Q: What is the target, and where does the binder sit?

A: It is a HicB-like antitoxin domain-containing protein from Rhodospirillales, possibly just one domain of it. The binder, a nanobody, is modelled across strands and loops, a neighbouring helix and the C-terminal end. Every effect on binding here is computed from a predicted structure, not measured.

Q: The target sequence is: MHCTYPAVIETDDEGGFSAYFPDLPGCAAAGETVEACYADAGPALALHLRGMIADGEPLPPATTLHAVTPDPDVRVAAVLLVSADVSGKRTRINVTMDSAVLAAIDAVTTNRSAFLADAAMEALKRRSSA

The starting nanobody is: DVQLVESGGGLVQAGGSLRVSCAASGRTFSIFTMGWFRQAPGKEREFVAAINWHDGTTYYADSVKGRFTISRDSAKNTVYLQMNSLKPEDTAVYYCAAITYYIYKLSDNEDDYNYWGQGTQVTVSS

Structure prediction before any mutation:
Amino acid sequence: MHCTYPAVIETDDEGGFSAYFPDLPGCAAAGETVEACYADAGPALALHLRGMIADGEPLPPATTLHAVTPDPDVRVAAVLLVSADVSGKRTRINVTMDSAVLAAIDAVTTNRSAFLADAAMEALKRRSSA
Amino acid sequence: DVQLVESGGGLVQAGGSLRVSCAASGRTFSIFTMGWFRQAPGKEREFVAAINWHDGTTYYADSVKGRFTISRDSAKNTVYLQMNSLKPEDTAVYYCAAITYYIYKLSDNEDDYNYWGQGTQVTVSS
């Protein structure tokens, strides 16, 4: 599923750039430059939309770019479209795991596939500051 | 880097109120979430409250919900924790923490927070 939403890249006197999505509260990105912030915005959008889908939340309609009205109190560097590819279908895969780890998984769940999918999503949500 | 400095801790009687502050400096554009944690003597550090840096949405631990309010200064560099109806069990060192990378929802897991302040002591006497 291919999704496109407008983003507003803003800056302040302390330097650096951040992006937000008017249609997606909580989805944000950052960077040292406009270009770095934009490069960060795609992955952030994909993660946000996947999280909404996993939670069963409907995806909002995208505001058209020309209809975006940035807060007059912010210093706008750019208003642009950001796209993400968010697959909604599940694909069967085969994996090999340490048998002791698999036994530990079985001790806490009756659905290995759901457990592993949830663990992978948790890992994908995390990012380091380095 | 981001640096966090807490202030406003002190001694207060049960039933009273206190506001602690956290001033952020450095690369503050990179902050996505600010949170408060606390640690009482001999106990594990526990989540108190979090706020989304951009949209101001908030999340609270059940033990403080309705009594504590997290908020952000419109100047964007200071976060507050207003603590009302204080109880002796609220006695702890309160830590400000930040997440400087994207995360889908507000987190109550201390392992997600990659910057921490030094803490401010809050003591509630009975």

With each chain numbered sequentially, rather than by an antibody scheme, would the round 1 binder mutations Phe29Tyr, Asp55Asn and Tyr104Arg hurt binding?

A: Yes, they're predicted to hurt. Originally, CDR1's Phe29 rests on target Gly16 and Gly31, and CDR2's Asp55 hydrogen-bonds to the backbone of target Gly26. CDR3's Tyr104 lies along the target helix, hydrogen-bonding to its Gly51, Met52 and Asp55. The variant cannot be placed reliably, so the cause is unclear. The start remains the best design so far.

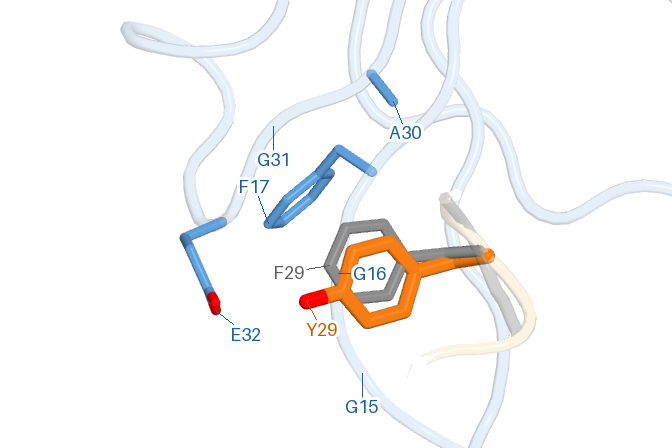
Phe29Tyr overlaid on the earlier pose near target Gly16 and Gly31, with the old side chain gray, the new orange and target residues blue. Each close-up shows one of several predicted models, with close polar atoms joined by dashes; the discussion ignores those that don't recur across predictions.

Q: Is round 2, Phe29Gln, Ile103Trp and Asp112Trp, a stronger binder, a weaker one or no change?

A: A much weaker binder, by prediction, with no dependable pose. Glutamine replaces the ring over the target's glycines. In CDR3, Ile103, which only grazes target Lys125, becomes bulky, and Asp112 gives up the charge behind its salt bridge to target Arg126. Any of these could contribute.

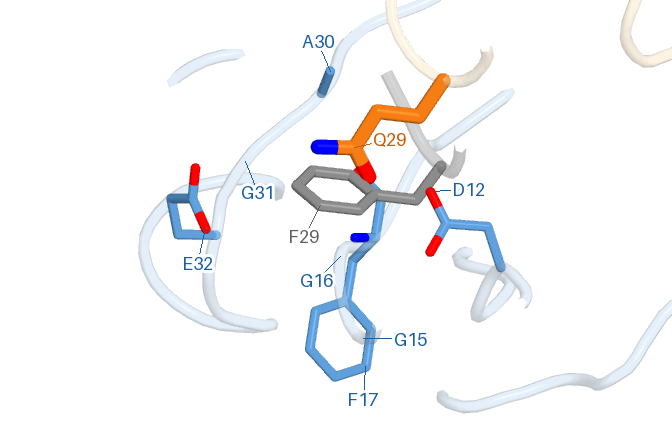
Phe29Gln with target Gly16, Phe17 and Gly31.

Q: What are Tyr101Gly, Lys105Ile and Asn114Asp, all in CDR3, likely to do in round 3?

A: Likely diminish binding sharply, leaving the placement uncertain. Tyr101 leans on target Arg126 and Ser128, while Asn114 has no lasting contact. Lys105 forms a salt bridge with target Asp55, which isoleucine cannot do, so that is one plausible cost.

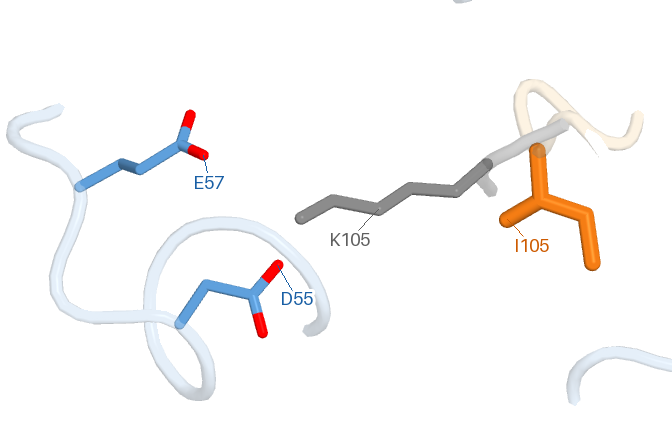
Lys105Ile overlaid on the earlier pose near target Asp55 and Glu57.

Q: Would round 4's Phe29Leu, Tyr101Trp and Tyr102Ser weaken the grip?

A: Yes, heavily, according to the prediction, and no clear pose emerges. CDR3's Tyr102 nestles against target Cys27, Ala44, Leu47 and His48, hydrogen-bonding to the histidine. Serine is probably too small to fill that space, though the smaller Leu29 and larger Trp101 may also matter.

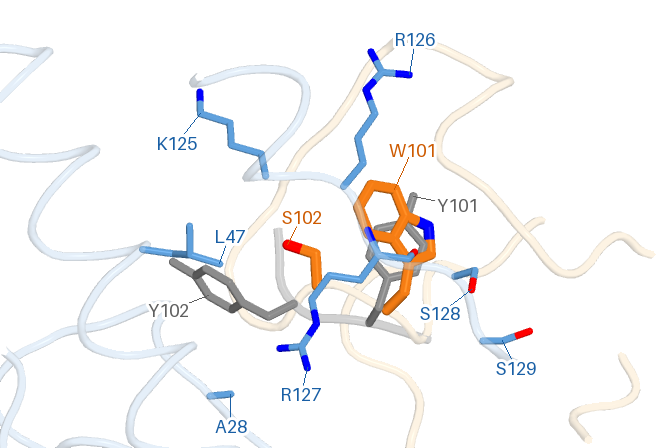
Tyr102Ser and Tyr101Trp overlaid on the earlier pose near target Leu47, Arg126 and Ser128.

Q: In round 5, are Arg27Asn and Phe32Tyr stronger, weaker or neutral?

A: Predicted to be far weaker, without a trustworthy pose. CDR1's Arg27 loses the charge that pairs with target Glu32. Phe32, in the same loop, covers the target strand's Ala28, Ala29 and Ala30, a nonpolar patch that may accommodate an added hydroxyl poorly.

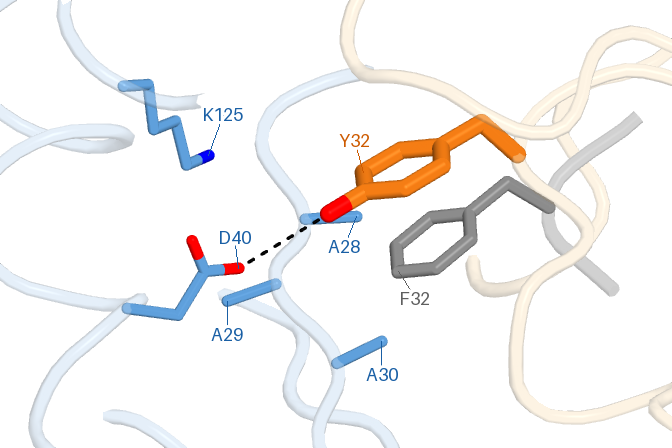
Phe32Tyr with target Ala28, Ala29 and Ala30.

Q: What should round 6's Phe32Asn and Ile103Tyr do?

A: Likely reduce binding greatly; the binder finds no settled position. Small, polar asparagine seems a poor cover for the target's alanines, but the new ring at binder position 103, near target Lys125, could share responsibility.

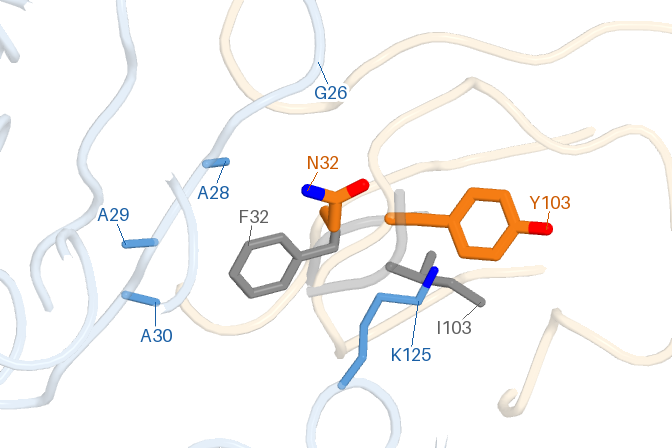
Phe32Asn and Ile103Tyr with target Ala28, Ala29, Ala30 and Lys125.

Q: Would Ser30Thr and Tyr102Trp do harm in round 7?

A: Yes, they're expected to, and the pose is again uncertain. CDR1's Ser30 only brushes target Ala30. Tryptophan keeps an aromatic ring at binder position 102, but its bulk may not suit tyrosine's place beside target Leu47 and His48.

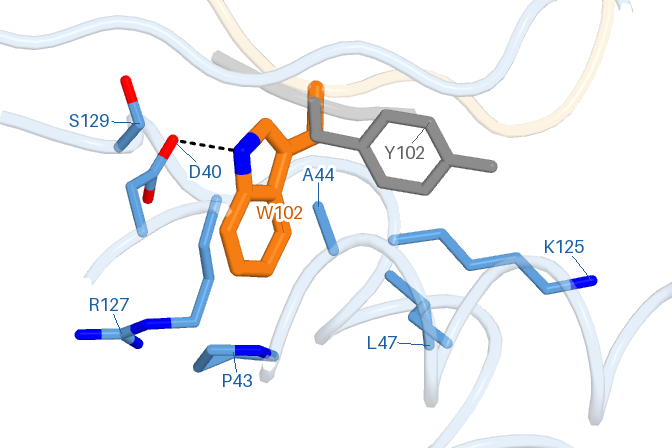
Tyr102Trp with target Pro43, Ala44 and Leu47.

Q: Which bin takes round 8's Ser30Arg and Asp112Met: stronger, weaker or no change?

A: Stronger binder, as predicted. Arg30 still skims target Ala30 and now just reaches Ser129. Met112 lies against target Arg126 in place of the salt bridge, so that charge pair appears dispensable. Binder Asp55 also settles against target Gly26. Neither mutation can be credited alone, and both carry forward in the best design so far.

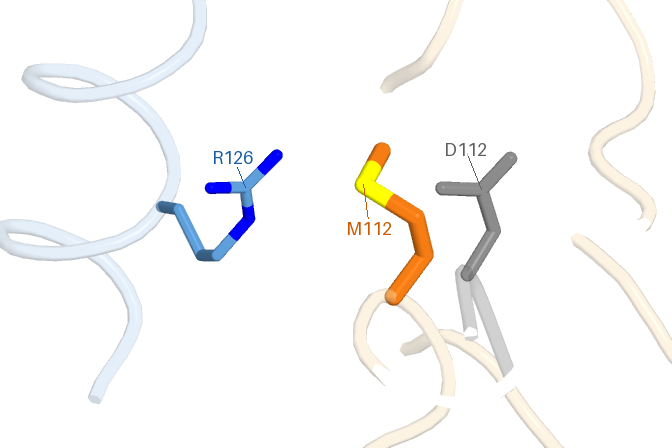
Asp112Met with target Arg126.

Q: What are Phe32Leu and Tyr104Asn likely to do to that design in round 9?

A: Likely weaken it severely, with no reliable placement. Leucine stays nonpolar but offers the target's alanines no flat ring. Asparagine may be too short to reproduce Tyr104's contacts along the target helix, from His48 to Asp55.

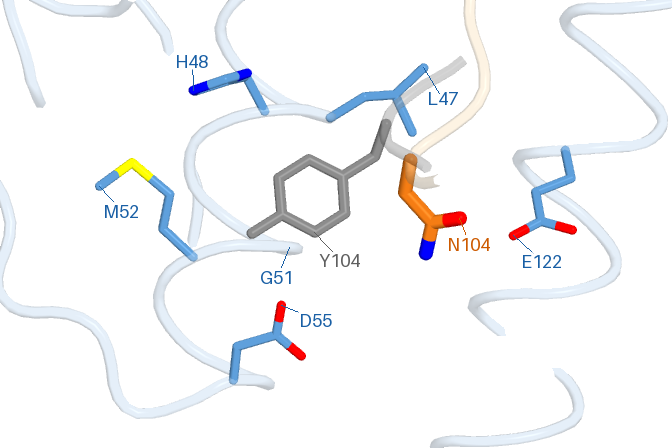
Tyr104Asn overlaid on the earlier pose near target His48, Gly51, Met52 and Asp55.

Q: Would round 10's Phe29Asp and Tyr104Trp hurt?

A: Yes, a large loss is predicted, and the pose is unresolved. Phe29 now touches target Glu32 as well as the glycines, so aspartate could be repelled there. Tryptophan lacks the hydroxyl that Tyr104 can offer to polar groups on the target helix.

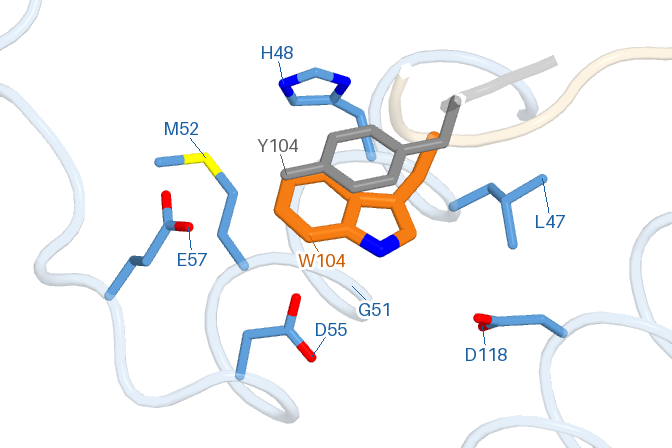
Tyr104Trp with target His48, Gly51, Met52 and Asp55.

Q: How would you sort round 11's Tyr102Ile and Tyr104Met?

A: As a far weaker binder in the prediction, with no convincing pose. Both replacements are hydrophobic, but neither can make the tyrosines' side-chain hydrogen bonds to target His48 and Asp55. Greasy contact alone may not satisfy this helix.

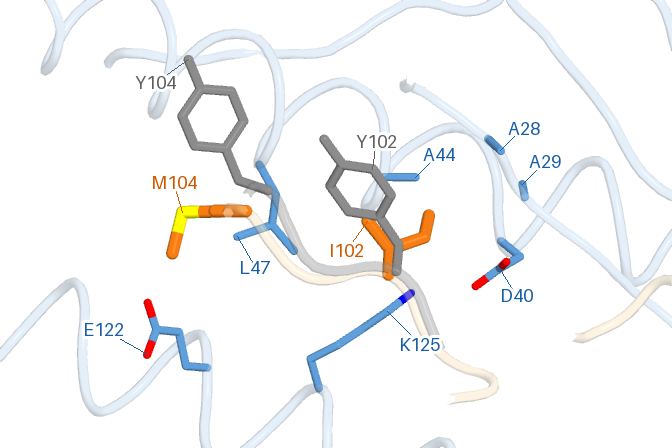
Tyr102Ile and Tyr104Met overlaid on the earlier pose near target Ala44, Leu47 and Lys125.

Q: What is the likely effect of Gly26Tyr, Tyr102Ser and Tyr104Ile in round 12?

A: Likely a steep drop in binding, with the placement in doubt. CDR1's Gly26 has no regular target contact, though removing a glycine can strain a loop. Both tyrosines facing the target helix disappear again, which may be the greater cost.

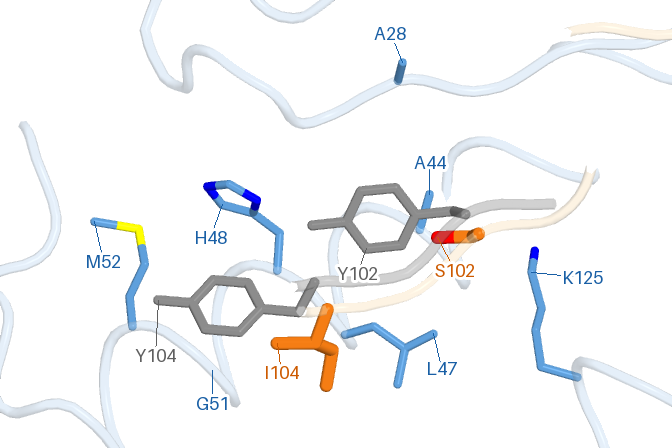
Tyr102Ser and Tyr104Ile overlaid on the earlier pose near target Leu47, His48 and Met52.

Q: Would Phe29Tyr, Asn52Phe and Tyr104Arg hurt in round 13?

A: No, they should actually help a great deal, and all three join the best design so far. Tyr29 keeps the old ring's contacts and adds target Phe17 and Ala30. In CDR2, Asn52 scarcely met target Gly26, whereas Phe52 rests on Pro25 and Gly26, a natural surface for a ring. Arg104 trades tyrosine's hydrogen bonds for salt bridges to target Asp55 and Glu57.

The pose shifts too. Binder Thr28 gains a hydrogen bond to target Asp12, and binder His54 leaves target Ala28 to hydrogen-bond with Ser18. Binder Tyr102 loses target Cys27, and binder Asp55 lies less closely on target Gly26.

Tyr29 and Arg104 also appeared in round 1, so their value seems to depend on context. Adding Phe52, keeping binder Asp55 or having round 8's mutations could explain the difference.

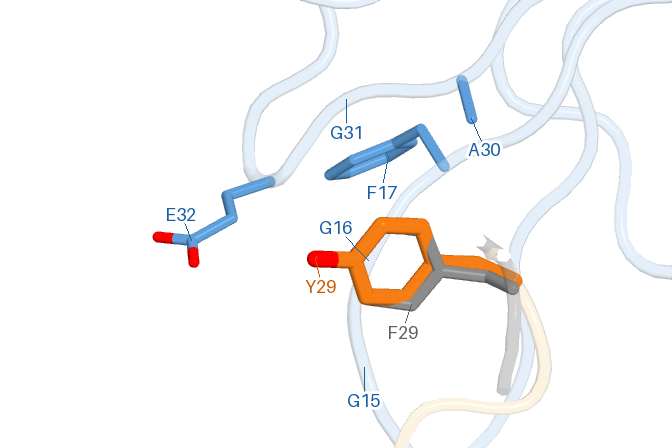
Phe29Tyr with target Gly16, Phe17, Ala30, Gly31 and Glu32.

Q: Do round 14's Thr57Val, Tyr101Gly and Met112Glu give stronger, weaker or unchanged binding?

A: Stronger, by prediction, and they carry forward. In CDR2, valine swaps threonine's hydroxyl for a methyl, turning a glancing touch on target Pro25 into proper nonpolar contact. Tyr101 and Met112 no longer engage the target in this pose, which may be why glycine is tolerated here, although it was in round 3's unfavorable set. Gly101 makes no steady contact either, and Glu112 just grazes target Ser129.

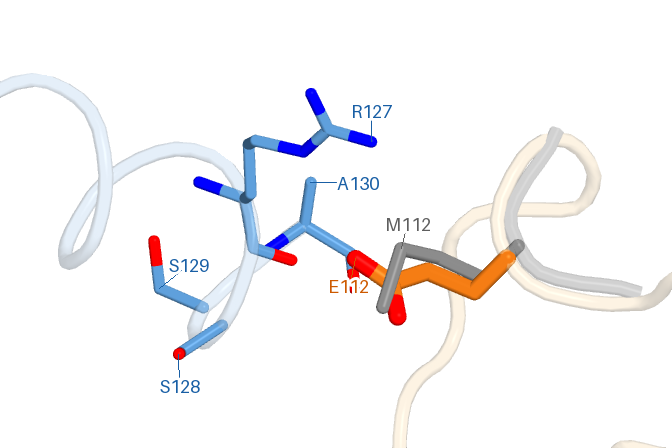
Met112Glu with target Arg127, Ser128, Ser129 and Ala130.

Q: What are Trp53Val and Thr100Ser likely to do in round 15?

A: Likely enhance binding, so both enter the best design so far. Neither CDR2's position 53 nor CDR3's position 100 holds a target contact before or after, so direct contacts don't explain it. Smaller side chains may let the loops adjust: binder Tyr29 gains a hydrogen bond to target Glu32, and framework Ala75 meets target Asp73, while binder His54 loses its bond to target Ser18.

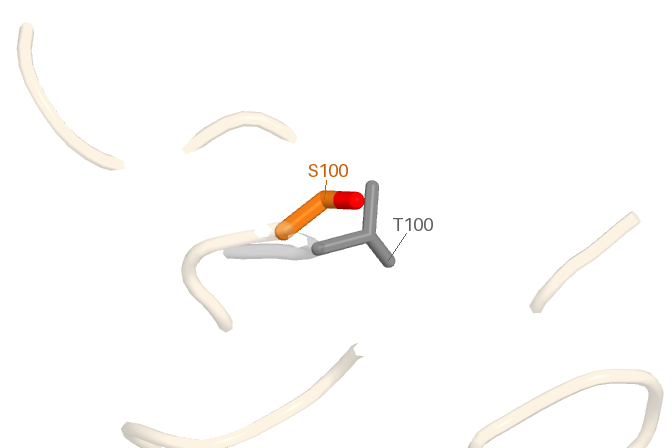
Thr100Ser, with no target residue close enough to be drawn.

Q: Would round 16's Phe32Glu, Arg104His and Lys105Asn damage binding?

A: Yes, severely, the prediction says, and no firm pose remains. Glutamate puts a charge on the target's alanine patch. Arg104 and Lys105 both form salt bridges with target Asp55 and Glu57, which mostly neutral histidine and uncharged asparagine probably cannot replace.

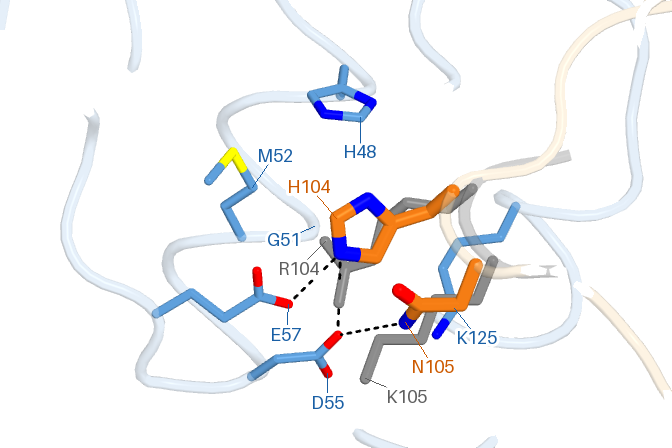
Arg104His and Lys105Asn with target Met52, Asp55 and Glu57.

Q: Which design is best overall?

A: Round 15's, which has a confidently modelled interface and is predicted to bind far better than the start. It carries Phe29Tyr, Ser30Arg, Asn52Phe, Trp53Val, Thr57Val, Thr100Ser, Tyr101Gly, Tyr104Arg and Asp112Glu.

Its sequence is: DVQLVESGGGLVQAGGSLRVSCAASGRTYRIFTMGWFRQAPGKEREFVAAIFVHDGVTYYADSVKGRFTISRDSAKNTVYLQMNSLKPEDTAVYYCAAISGYIRKLSDNEDEYNYWGQGTQVTVSS

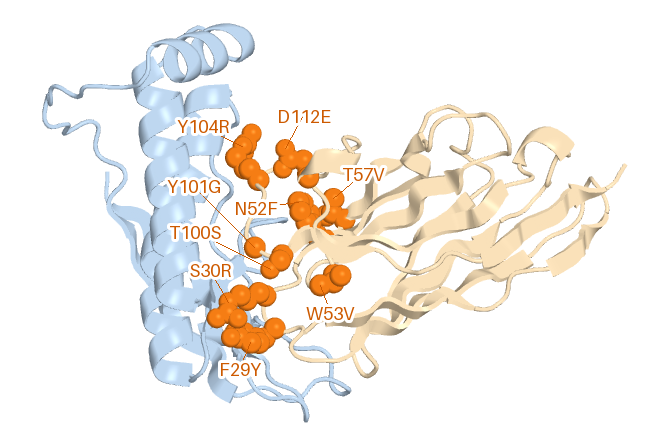
The final complex, with the target pale blue, the binder pale orange and side chains that differ from the start as orange spheres.

Q: What does this target want from a binder?

A: In CDR1, the predictions favor Tyr29 over target Gly16, Phe17 and Gly31, and Phe32 on the target's alanine strand. Arg27 pairs with target Glu32, and Arg30 reaches target Ser129. In CDR2, they favor nonpolar Phe52 and Val57 around target Pro25, with Asp55 hydrogen-bonded to the backbone of target Gly26. In CDR3, they favor Tyr102 against target Leu47 and His48, and long, positive side chains at 104 and 105 facing target Asp55 and Glu57. Binder positions 101 and 112 appear more forgiving.

They argue against replacing binder Phe32 or Tyr102, losing the ring at 29 or removing the positive charges at 104 and 105. Every round changes several residues together, so these preferences are inferred from combinations.